User: The target is a tail protein from Deferrisoma camini, possibly just one domain of it, and the binder is a nanobody.

Target sequence: MPDFKELGDITVQPGDLTVPYTFGLPACSSAIANDGSIPYGTTISSVVVTAEKADGTVATGLVASSSVASNVVTVNLTYPSTGDGTYHLEFVCTLNTGAKIEFDFNRVKVRDR

Starting nanobody: QVQLQESGGGLVQPGGSLRLSCAASGDVSSIYRWGWYRQSPGKQRELVATIYSNGMLTHVYSVKGRFTISRENAKNAWYLQMNSLKPEDTGVYYCHALSRSGVHSWGQGTQVTVSS

Co-folded model of the target and the binder:
Amino acid sequence: MPDFKELGDITVQPGDLTVPYTFGLPACSSAIANDGSIPYGTTISSVVVTAEKADGTVATGLVASSSVASNVVTVNLTYPSTGDGTYHLEFVCTLNTGAKIEFDFNRVKVRDR
Amino acid sequence: QVQLQESGGGLVQPGGSLRLSCAASGDVSSIYRWGWYRQSPGKQRELVATIYSNGMLTHVYSVKGRFTISRENAKNAWYLQMNSLKPEDTGVYYCHALSRSGVHSWGQGTQVTVSS
């Protein structure tokens, strides 16, 4: 599982089957540590993953499905109908407290070859 | 060994805008996480927004679409653009940096007050 802080580009090509990618969302390691964005002692109850193109145009079809277990989100990606470009993923996390935190990942490269 | 200094706070009406700046000096080469936190009286300091060296962003959902964190690597500076400010955004805002060696650096804080 890739470290959230070290995650590099994700590449999606035409003809690829739907492929899972995992995102370890940074959680605080203790009640006094500020080494993550998810507060210590909280859990992610649900996540909604959406995509948009970096150039501001509509993104369609990139995110096939998603799931969360603990602080790890699995996103199933497939080649989007909106074609090549750089895409941003938005992870809207609802915590067990009802609070929401968003993580944005902007390194999804969709390209023909 | 890293010193952080905030600027840009002040008093603003609801719906107004402010831009906070954080300047870093000292041993800045190992910083991988840049952030902004805030603290209202009687509450714990809370995360507002962060940016990581790989480009990943985080923010508390209540600021989505209103606040934008950005970083200017050449100047060792990062910013929080705050638009559509609400009274509940009132608090002391702290910039924060985290190094790969686990060292936390905090600014002294800048007051943001949103009131009619």
């Amino acid at each position: 599982m890739p470290d959230f802080k070290e995650l590099g580009d994700i590449t999606v090509q035409p003809g690829d089957l739907t492929v899972p990618y995992t995102f370890g969302l940074p959680a605080c390691s203790s009640a006094i540590a500020n080494d993550g964005s998810i507060p210590y002692g909280t859990t992610i109850s649900s996540v909604v993953v959406t995509a948009e193109k970096a150039d501001g145009t509509v993104a369609t079809g990139l995110v096939a499905s998603s799931s969360v277990a603990s602080n790890v989100v699995t996103v199933n990606l497939t080649y989007p109908s909106t074609g090549d470009g750089t895409y941003h993923l938005e992870f809207v996390c609802t915590l067990n407290t009802g609070a929401k935190i968003e993580f944005d990942f902007n390194r999804v490269k969709v390209r023909d070859r | 060994q890293v010193q952080l200094q905030e600027s840009g706070g002040g008093l603003v009406q609801p719906g107004g805008s402010l831009r906070l700046s954080c300047a870093a000096s000292g041993d800045v080469s190992s910083i991988y996480r840049w952030g902004w936190y805030r603290q209202s009286p009687g509450k714990q300091r809370e995360l507002v927004a962060t940016i990581y060296s790989n480009g990943m962003l985080t923010h508390v959902y209540s600021v989505k679409g209103r606040f934008t964190i950005s970083r200017e690597n050449a100047k060792n500076a990062w910013y929080l653009q705050m638009n559509s400010l609400k009274p509940e955004d009132t608090g002391v805002y702290y910039c924060h940096a985290l190094s790969r060696s686990g060292v936390h650096s905090w600014g002294q804080g800048t007051q943001v007050t949103v009131s009619s």

What does the site look like?

Reply: Binder residues 57 to 61, in and just after CDR2, pair backbone to backbone with the target strand from Lys100 to Asp104. Nearby, the target offers hydrophobic Phe4, Pro26, Phe103 and Phe105, charged Lys5 and Glu6, and a polar loop from Asn34 to Ser37. Numbering is sequential along each chain, without an antibody scheme.

All structures and outcomes here are computed, and none has been confirmed by experiment. Each variant is compared with the template, the best design so far.

User: What happens with binder Ser53 to Gly, Asn54 to Gln and Thr58 to Ala?

Reply: The modelled interface improves, and this becomes the template. Gly53 gives up a marginal touch on target Lys5. Residue 54 trades contacts with target Phe4, Lys5, Leu7 and Arg107 for Glu6 and the Gly8 backbone. Ala58 loses target Ser37 but keeps Phe103, which binder Met56 now reaches too. Smaller side chains may let CDR2 settle closer, though no swap is tested alone.

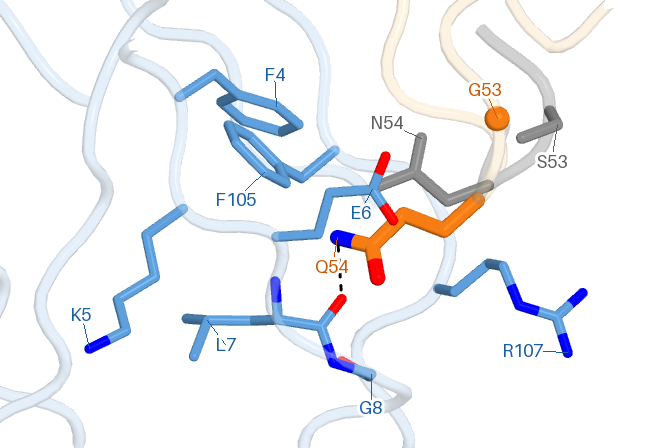
Asn54 to Gln and Ser53 to Gly near target Lys5, Glu6 and Gly8, with old side chains gray, new ones orange and target residues blue. Dashes in these pictures mark polar contacts in a single prediction; the text goes by what most predictions agree on, which may be fewer bonds.

User: And Tyr52 to Thr, Gly55 to Asn and Ala58 to Tyr?

Reply: This variant is predicted to bind far worse, with no reliable placement on the target. In the template, binder Tyr52 lies against target Phe4 and Pro26 and hydrogen bonds to Ser37, while Gly55 grazes Asp104. Losing that ring, or crowding target Phe103 at position 58, could be responsible.

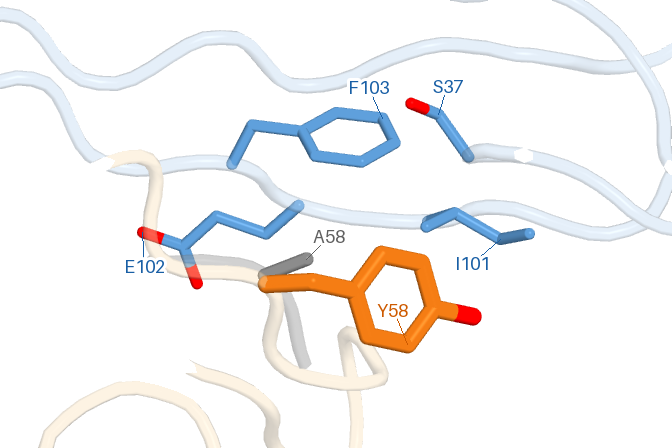
Ala58 to Tyr beside target Ser37 and Phe103.

User: What about Tyr52 to Asn, Gly55 to Lys and His59 to Tyr?

Reply: The combination is computed to be strongly unfavorable, again without a dependable pose. It removes the binder's Tyr52 ring and alters His59, which pairs with target Glu102, but the effects cannot be separated.

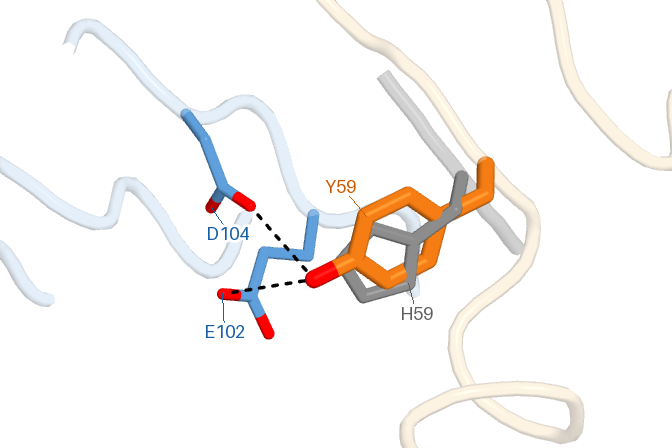
His59 to Tyr beside target Glu102 and Asp104.

User: How does Trp34 to Tyr in CDR1 fare?

Reply: The modelled interface deteriorates. Neither side chain makes lasting target contact, yet binder Tyr52, Gln54 and Leu98 lose contacts with the target's Ser37 backbone, Glu6 and Asp35, respectively. The tryptophan probably supports the binding loops from within the nanobody.

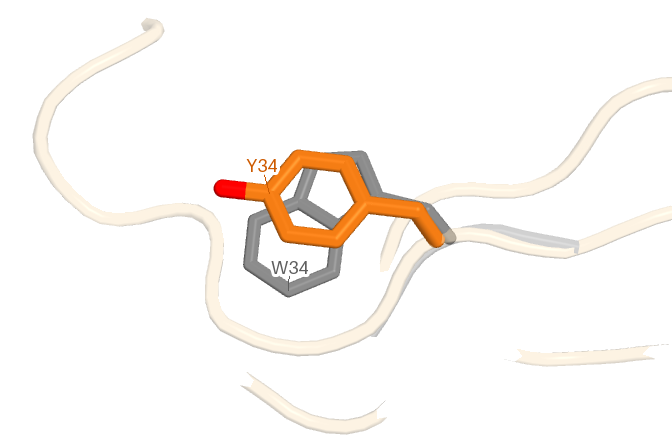
Binder Trp34 to Tyr, with no target residue close enough to draw.

User: And Tyr32 to Lys, also in CDR1?

Reply: The predicted binding is essentially unchanged, so the template stays. The tyrosine only brushes target Pro2, and the lysine finds no steady partner. Binder Gly55 gains a backbone bond with target Asn106, while contacts with target Glu6 and Asp35 fade.

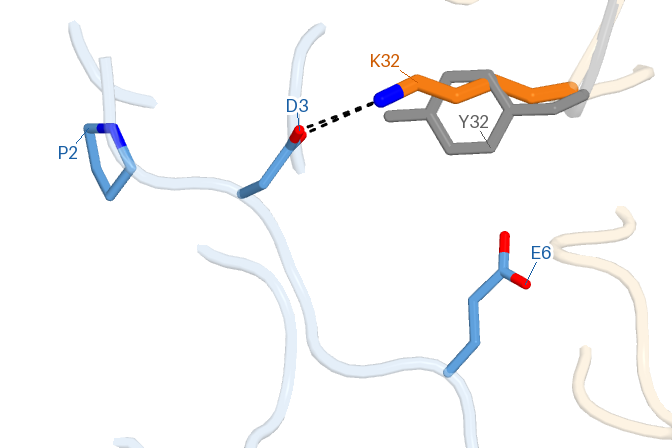
Tyr32 to Lys near target Pro2, Asp3 and Glu6.

User: What do Arg33 to Ser, Met56 to Tyr and His59 to Arg do?

Reply: Together they are computed to be highly unfavorable. Binder Ser33 loses the arginine's bond to the target Asp35 backbone. Tyr56 retains target Phe4 and Phe105 but not Pro26 or Phe103. Arg59 adds salt bridges to target Glu102 and Asp104, which apparently cannot offset the losses.

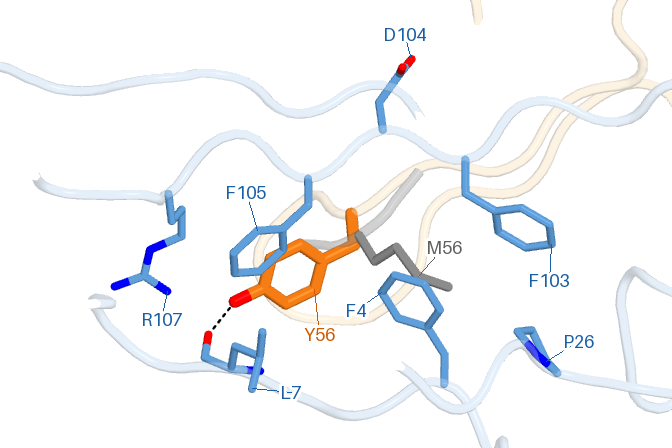
Met56 to Tyr among target Phe4, Pro26, Phe103 and Phe105.

User: How about Tyr52 to Ile, Gly53 to Thr and His59 to Tyr?

Reply: The modelled interface deteriorates sharply. Binder Ile52 meets target Phe4, Pro26 and Phe103 but cannot hydrogen bond to Ser37, and Thr53 newly touches Phe4. Tyr59 keeps only the backbone bond to target Glu102, and binder Lys64 loses its salt bridge to that glutamate. The lost polar contacts may outweigh the added packing.

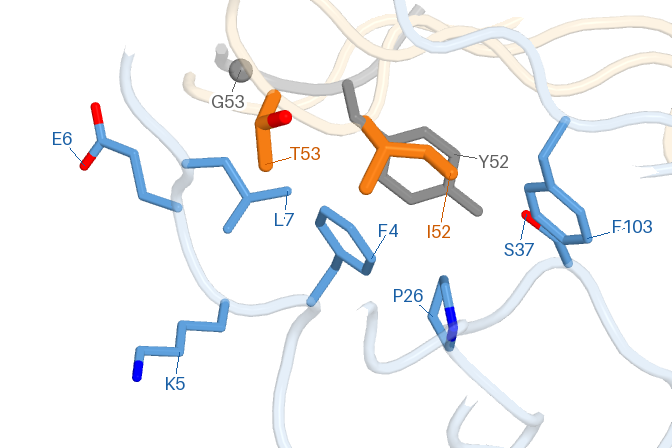
Tyr52 to Ile and Gly53 to Thr near target Phe4, Pro26 and Ser37.

User: And Tyr52 to Arg, Met56 to Glu and Leu57 to Ile?

Reply: Much worse binding is predicted, and no trustworthy pose emerges. In the template, binder Leu57 pairs with target Asp104, while Tyr52 and Met56 cover the hydrophobic patch around Phe4. Putting charges against that patch is plausibly costly, since they must shed water.

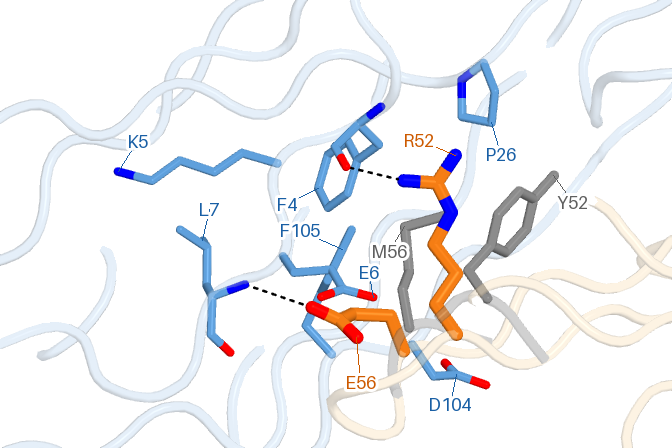
Met56 to Glu and Tyr52 to Arg near target Phe4, Pro26 and Phe105.

User: What does Arg33 to Glu do alone?

Reply: It is computed to be favorable and is carried into the template. The arginine bonds to the target Asp35 backbone, whereas the glutamate rests against target Lys5 and forms a salt bridge with it. Binder Tyr52 also reaches Lys5, and Tyr32 engages target Glu6, although a few contacts elsewhere lapse. Complementing the charge of Lys5 is the likely benefit.

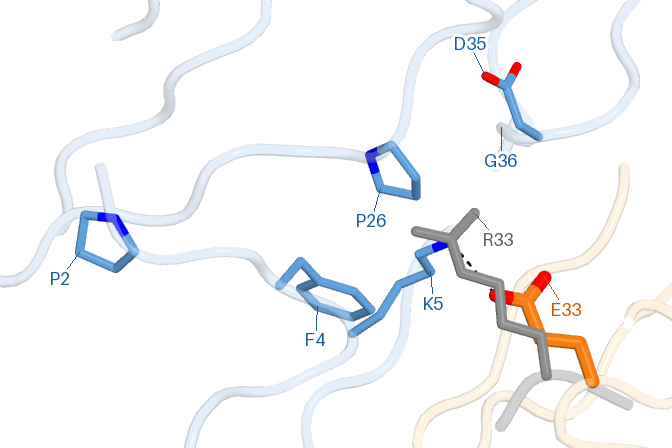
Arg33 to Glu near target Lys5, Asp35 and Gly36.

User: What comes of Tyr52 to Phe, Leu57 to Phe and His59 to Ser?

Reply: This variant is predicted to bind worse, and its pose shifts. Binder residues 57 and 59 leave target Asp104 and Glu102 to pair with Gly24 and Thr22. Phe52, lacking a hydroxyl, loses target Ser37 and moves to Leu7 and Phe105. Backbone bonds evidently can form elsewhere without making an equally good interface.

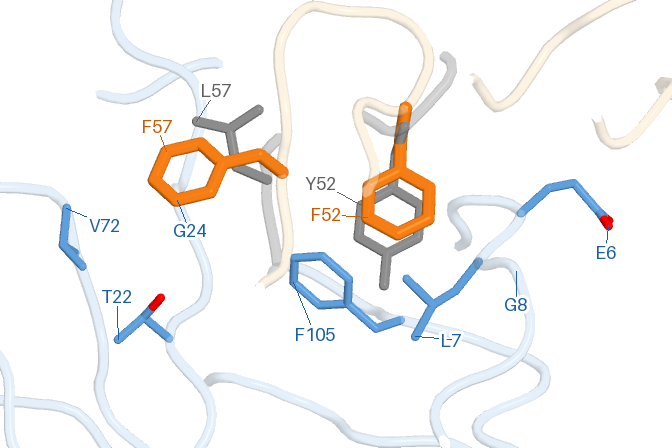
Tyr52 to Phe and Leu57 to Phe, superposed near target Leu7, Gly24 and Phe105.

User: And Gly55 to Ser, Leu57 to Ser and His96 to Leu?

Reply: The modelled interface holds about level, and the swaps are not kept. Binder Ser55 still bonds to target Asn106 and adds Leu7, Phe105 and Arg107, though some contacts elsewhere vanish. Residue 96 only skims target Asn34 either way. Ser57 preserves the pairing with target Asp104, as expected for a bond made by the backbone.

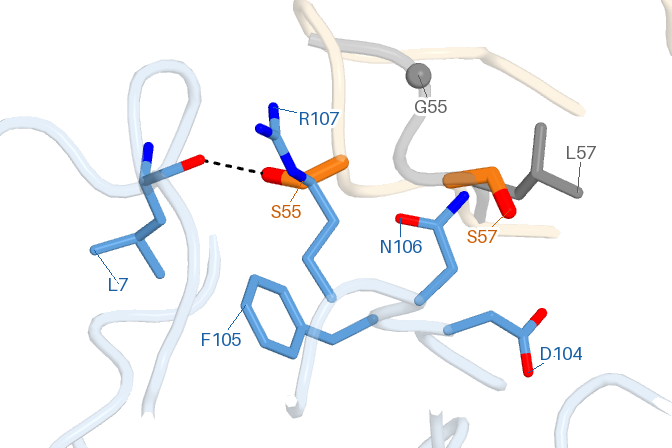
Gly55 to Ser and Leu57 to Ser beside target Asp104, Asn106 and Arg107.

User: What about Tyr52 to Arg, Gln54 to Asn and Ala58 to Thr?

Reply: These are computed to be very unfavorable, with a displaced pose. Binder Arg52 holds none of the tyrosine's contacts, and Glu33 loses target Lys5. Asn54 exchanges target Lys5 and Glu6 for the Leu7 backbone, while Thr58 still meets Phe103. Arg52 is a reasonable suspect, but the other swaps undo part of an earlier gain.

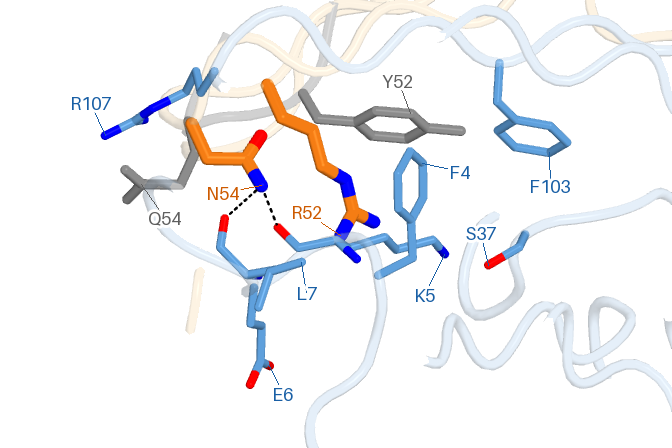
Gln54 to Asn and Tyr52 to Arg near target Phe4, Lys5 and Arg107.

User: How do Gln54 to Asn, Leu57 to Trp and Ala58 to Tyr fare?

Reply: The modelled interface deteriorates greatly, and the nanobody docks differently. Binder Trp57 pairs with target Gly24 instead of Asp104, and Asn54 moves to the Asp104 backbone. Tyr58 leaves target Phe103 for Ile10, Tyr21 and Phe23. The original arrangement may lack room for these rings.

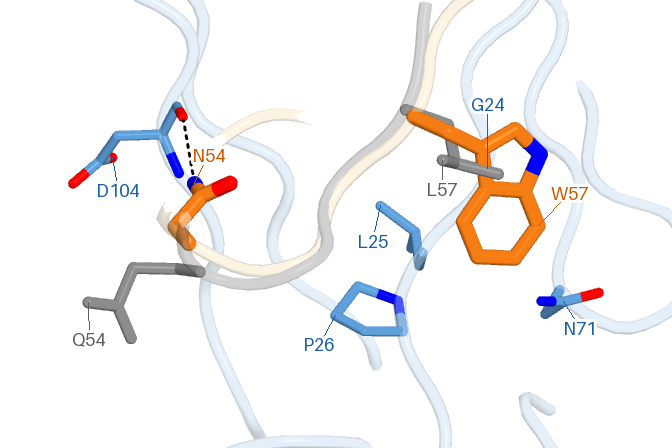
Leu57 to Trp and Gln54 to Asn, superposed near target Gly24, Leu25 and Asp104.

User: And Gly55 to Leu, Ala58 to Asp and Leu98 to Gly?

Reply: Predicted binding is far worse, with no credible docking. Binder Leu98 has little contact with target Asp35 to lose. Likelier problems are bulk at position 55, beside target Asn106, or a charge at 58 against target Phe103.

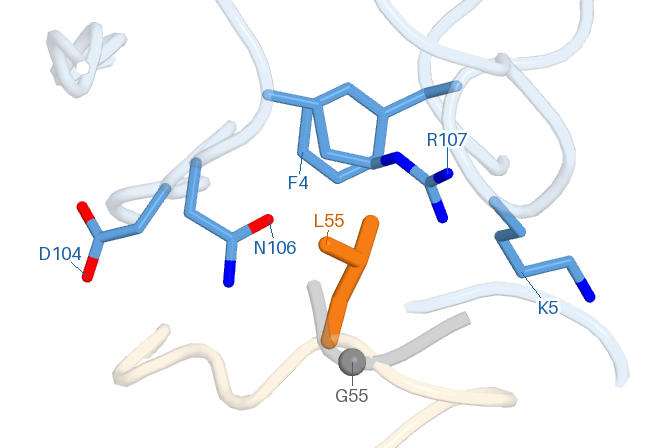
Gly55 to Leu, superposed near target Asp104, Asn106 and Arg107.

User: What does Met56 to Ile do alone?

Reply: This swap is computed to be strongly unfavorable. Isoleucine still touches target Phe4 and Phe105 but loses Arg107, and binder Tyr32 and Gln54 lose contacts with target Glu6. Those changes hardly explain so large an effect. Methionine's long, flexible chain may fit where a branched one cannot.

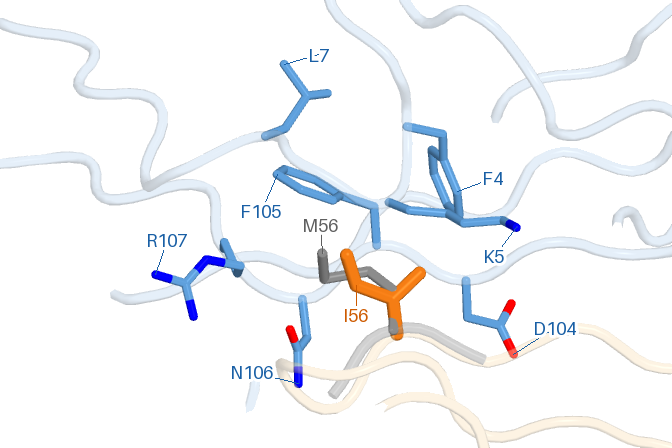
Met56 to Ile beside target Phe4, Phe105 and Arg107.

User: How about Tyr52 to Leu, Leu57 to Arg and Leu98 to Tyr?

Reply: The variant is predicted to bind about as well, leaving the template in place. Binder Leu52 gives up target Lys5 and Ser37 but keeps Phe4 and Pro26 and adds Phe103. Arg57 maintains the backbone pairing, and Tyr98 has no steady partner. The hydrogen bond to target Ser37 therefore seems dispensable in this combination.

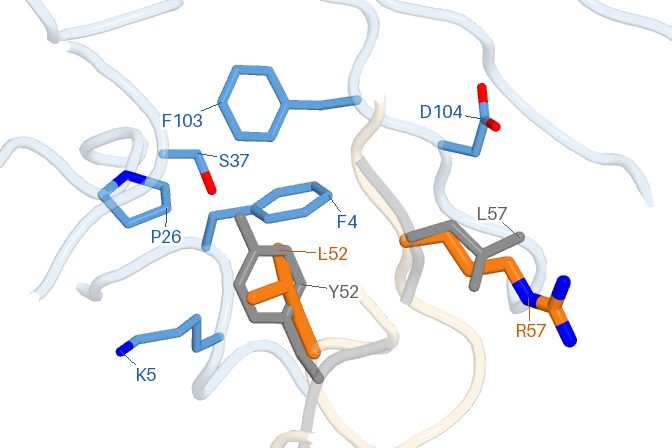
Tyr52 to Leu and Leu57 to Arg near target Phe4, Phe103 and Asp104.

User: And Tyr32 to Lys, Leu57 to Lys and His104 to Gln?

Reply: The modelled interface improves, and all three swaps join the template. In CDR3, binder His104 simply leans on target Asn34, whereas Gln104 also hydrogen bonds to it and to the backbone of target Ile32 and Ala33. Lys57 keeps the pairing with target Asp104. Lys32 loses target Glu6 and sits near the like charge of Lys5. The glutamine's amide suits this polar loop and may explain the gain, but it is not tested alone.

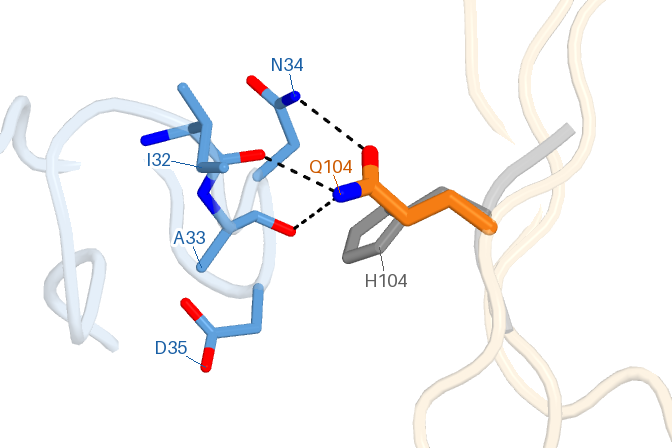
Binder His104 to Gln beside target Ile32, Ala33 and Asn34.

User: What about Glu33 to Leu, Tyr52 to Glu and Leu98 to Trp?

Reply: Much worse binding is predicted, and the pose moves. Binder Leu33 touches target Phe4 but forfeits the Lys5 salt bridge. Glu52 loses target Pro26 and Ser37 and approaches the negative Glu6. Trp98 adds target Met1 and Pro2 to its Asp35 contact, apparently too little to compensate for the poorer charge matching.

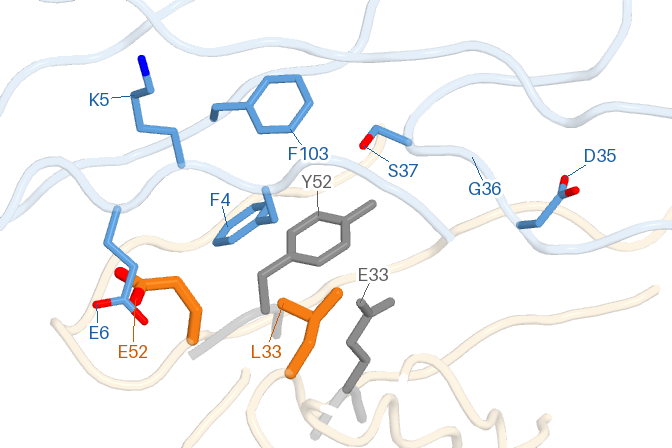
Tyr52 to Glu and Glu33 to Leu near target Phe4, Lys5 and Glu6.

User: And Tyr52 to Gln, Gln54 to Trp and Met56 to Val?

Reply: The modelled interface deteriorates severely. Binder Gln52 merely grazes target Lys5, leaving Phe4, Pro26 and Ser37. Trp54 gains contact with target Lys5 and Arg107, while Val56 keeps Phe4 and Phe105 but loses Lys5. Thinner coverage of the hydrophobic patch is a plausible cause.

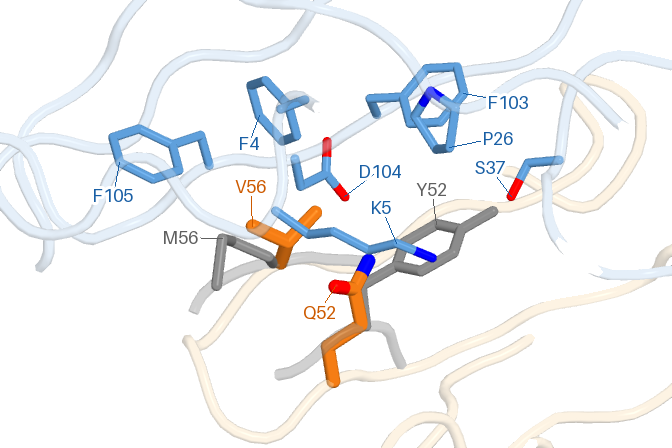
Met56 to Val and Tyr52 to Gln near target Phe4, Pro26 and Phe105.

User: Which design comes out best overall?

Reply: It is the template carrying Tyr32 to Lys, Arg33 to Glu, Ser53 to Gly, Asn54 to Gln, Leu57 to Lys, Thr58 to Ala and His104 to Gln. It is predicted to bind far better than the starting nanobody, with a confidently modelled interface.

Final sequence: QVQLQESGGGLVQPGGSLRLSCAASGDVSSIKEWGWYRQSPGKQRELVATIYGQGMKAHVYSVKGRFTISRENAKNAWYLQMNSLKPEDTGVYYCHALSRSGVQSWGQGTQVTVSS

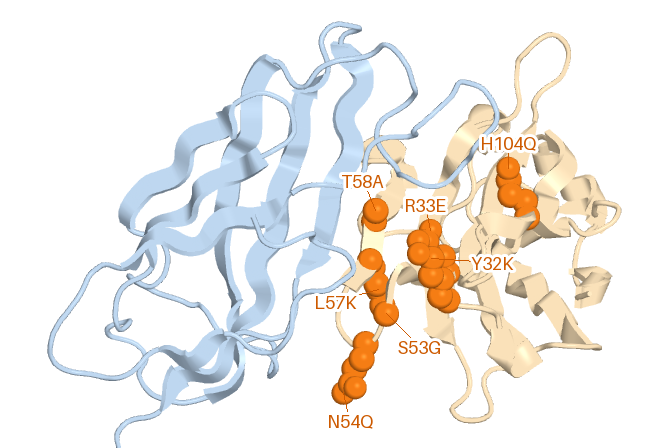
The final complex, with the target pale blue, the binder pale orange and side chains that differ from the start as orange spheres.

User: What does this target want from a binder?

Reply: The predictions favor backbone pairing from binder residues 55, 57, 59 and 61 to target Asn106, Asp104, Glu102 and Lys100, with binder Lys64 bridging to target Glu90 and Glu102. Position 57 accepts Leu, Ser, Arg or Lys, whereas variants with aromatics there change pose.

For the target's hydrophobic patch, they favor Met at binder position 56, a small Ala at 58 and Tyr at 52, where Leu is tolerated in one combination. Around it, they favor Glu33 opposite target Lys5, a small residue at 55, Trp34 within the nanobody and probably Gln104 against the target's Asn34 loop.

They disfavor Ile at binder position 56 and Tyr at 34, each shown alone. Charged or small polar residues at 52, bulk or charge at 58, and replacements of His59 also look best avoided, though that evidence comes only from combined swaps.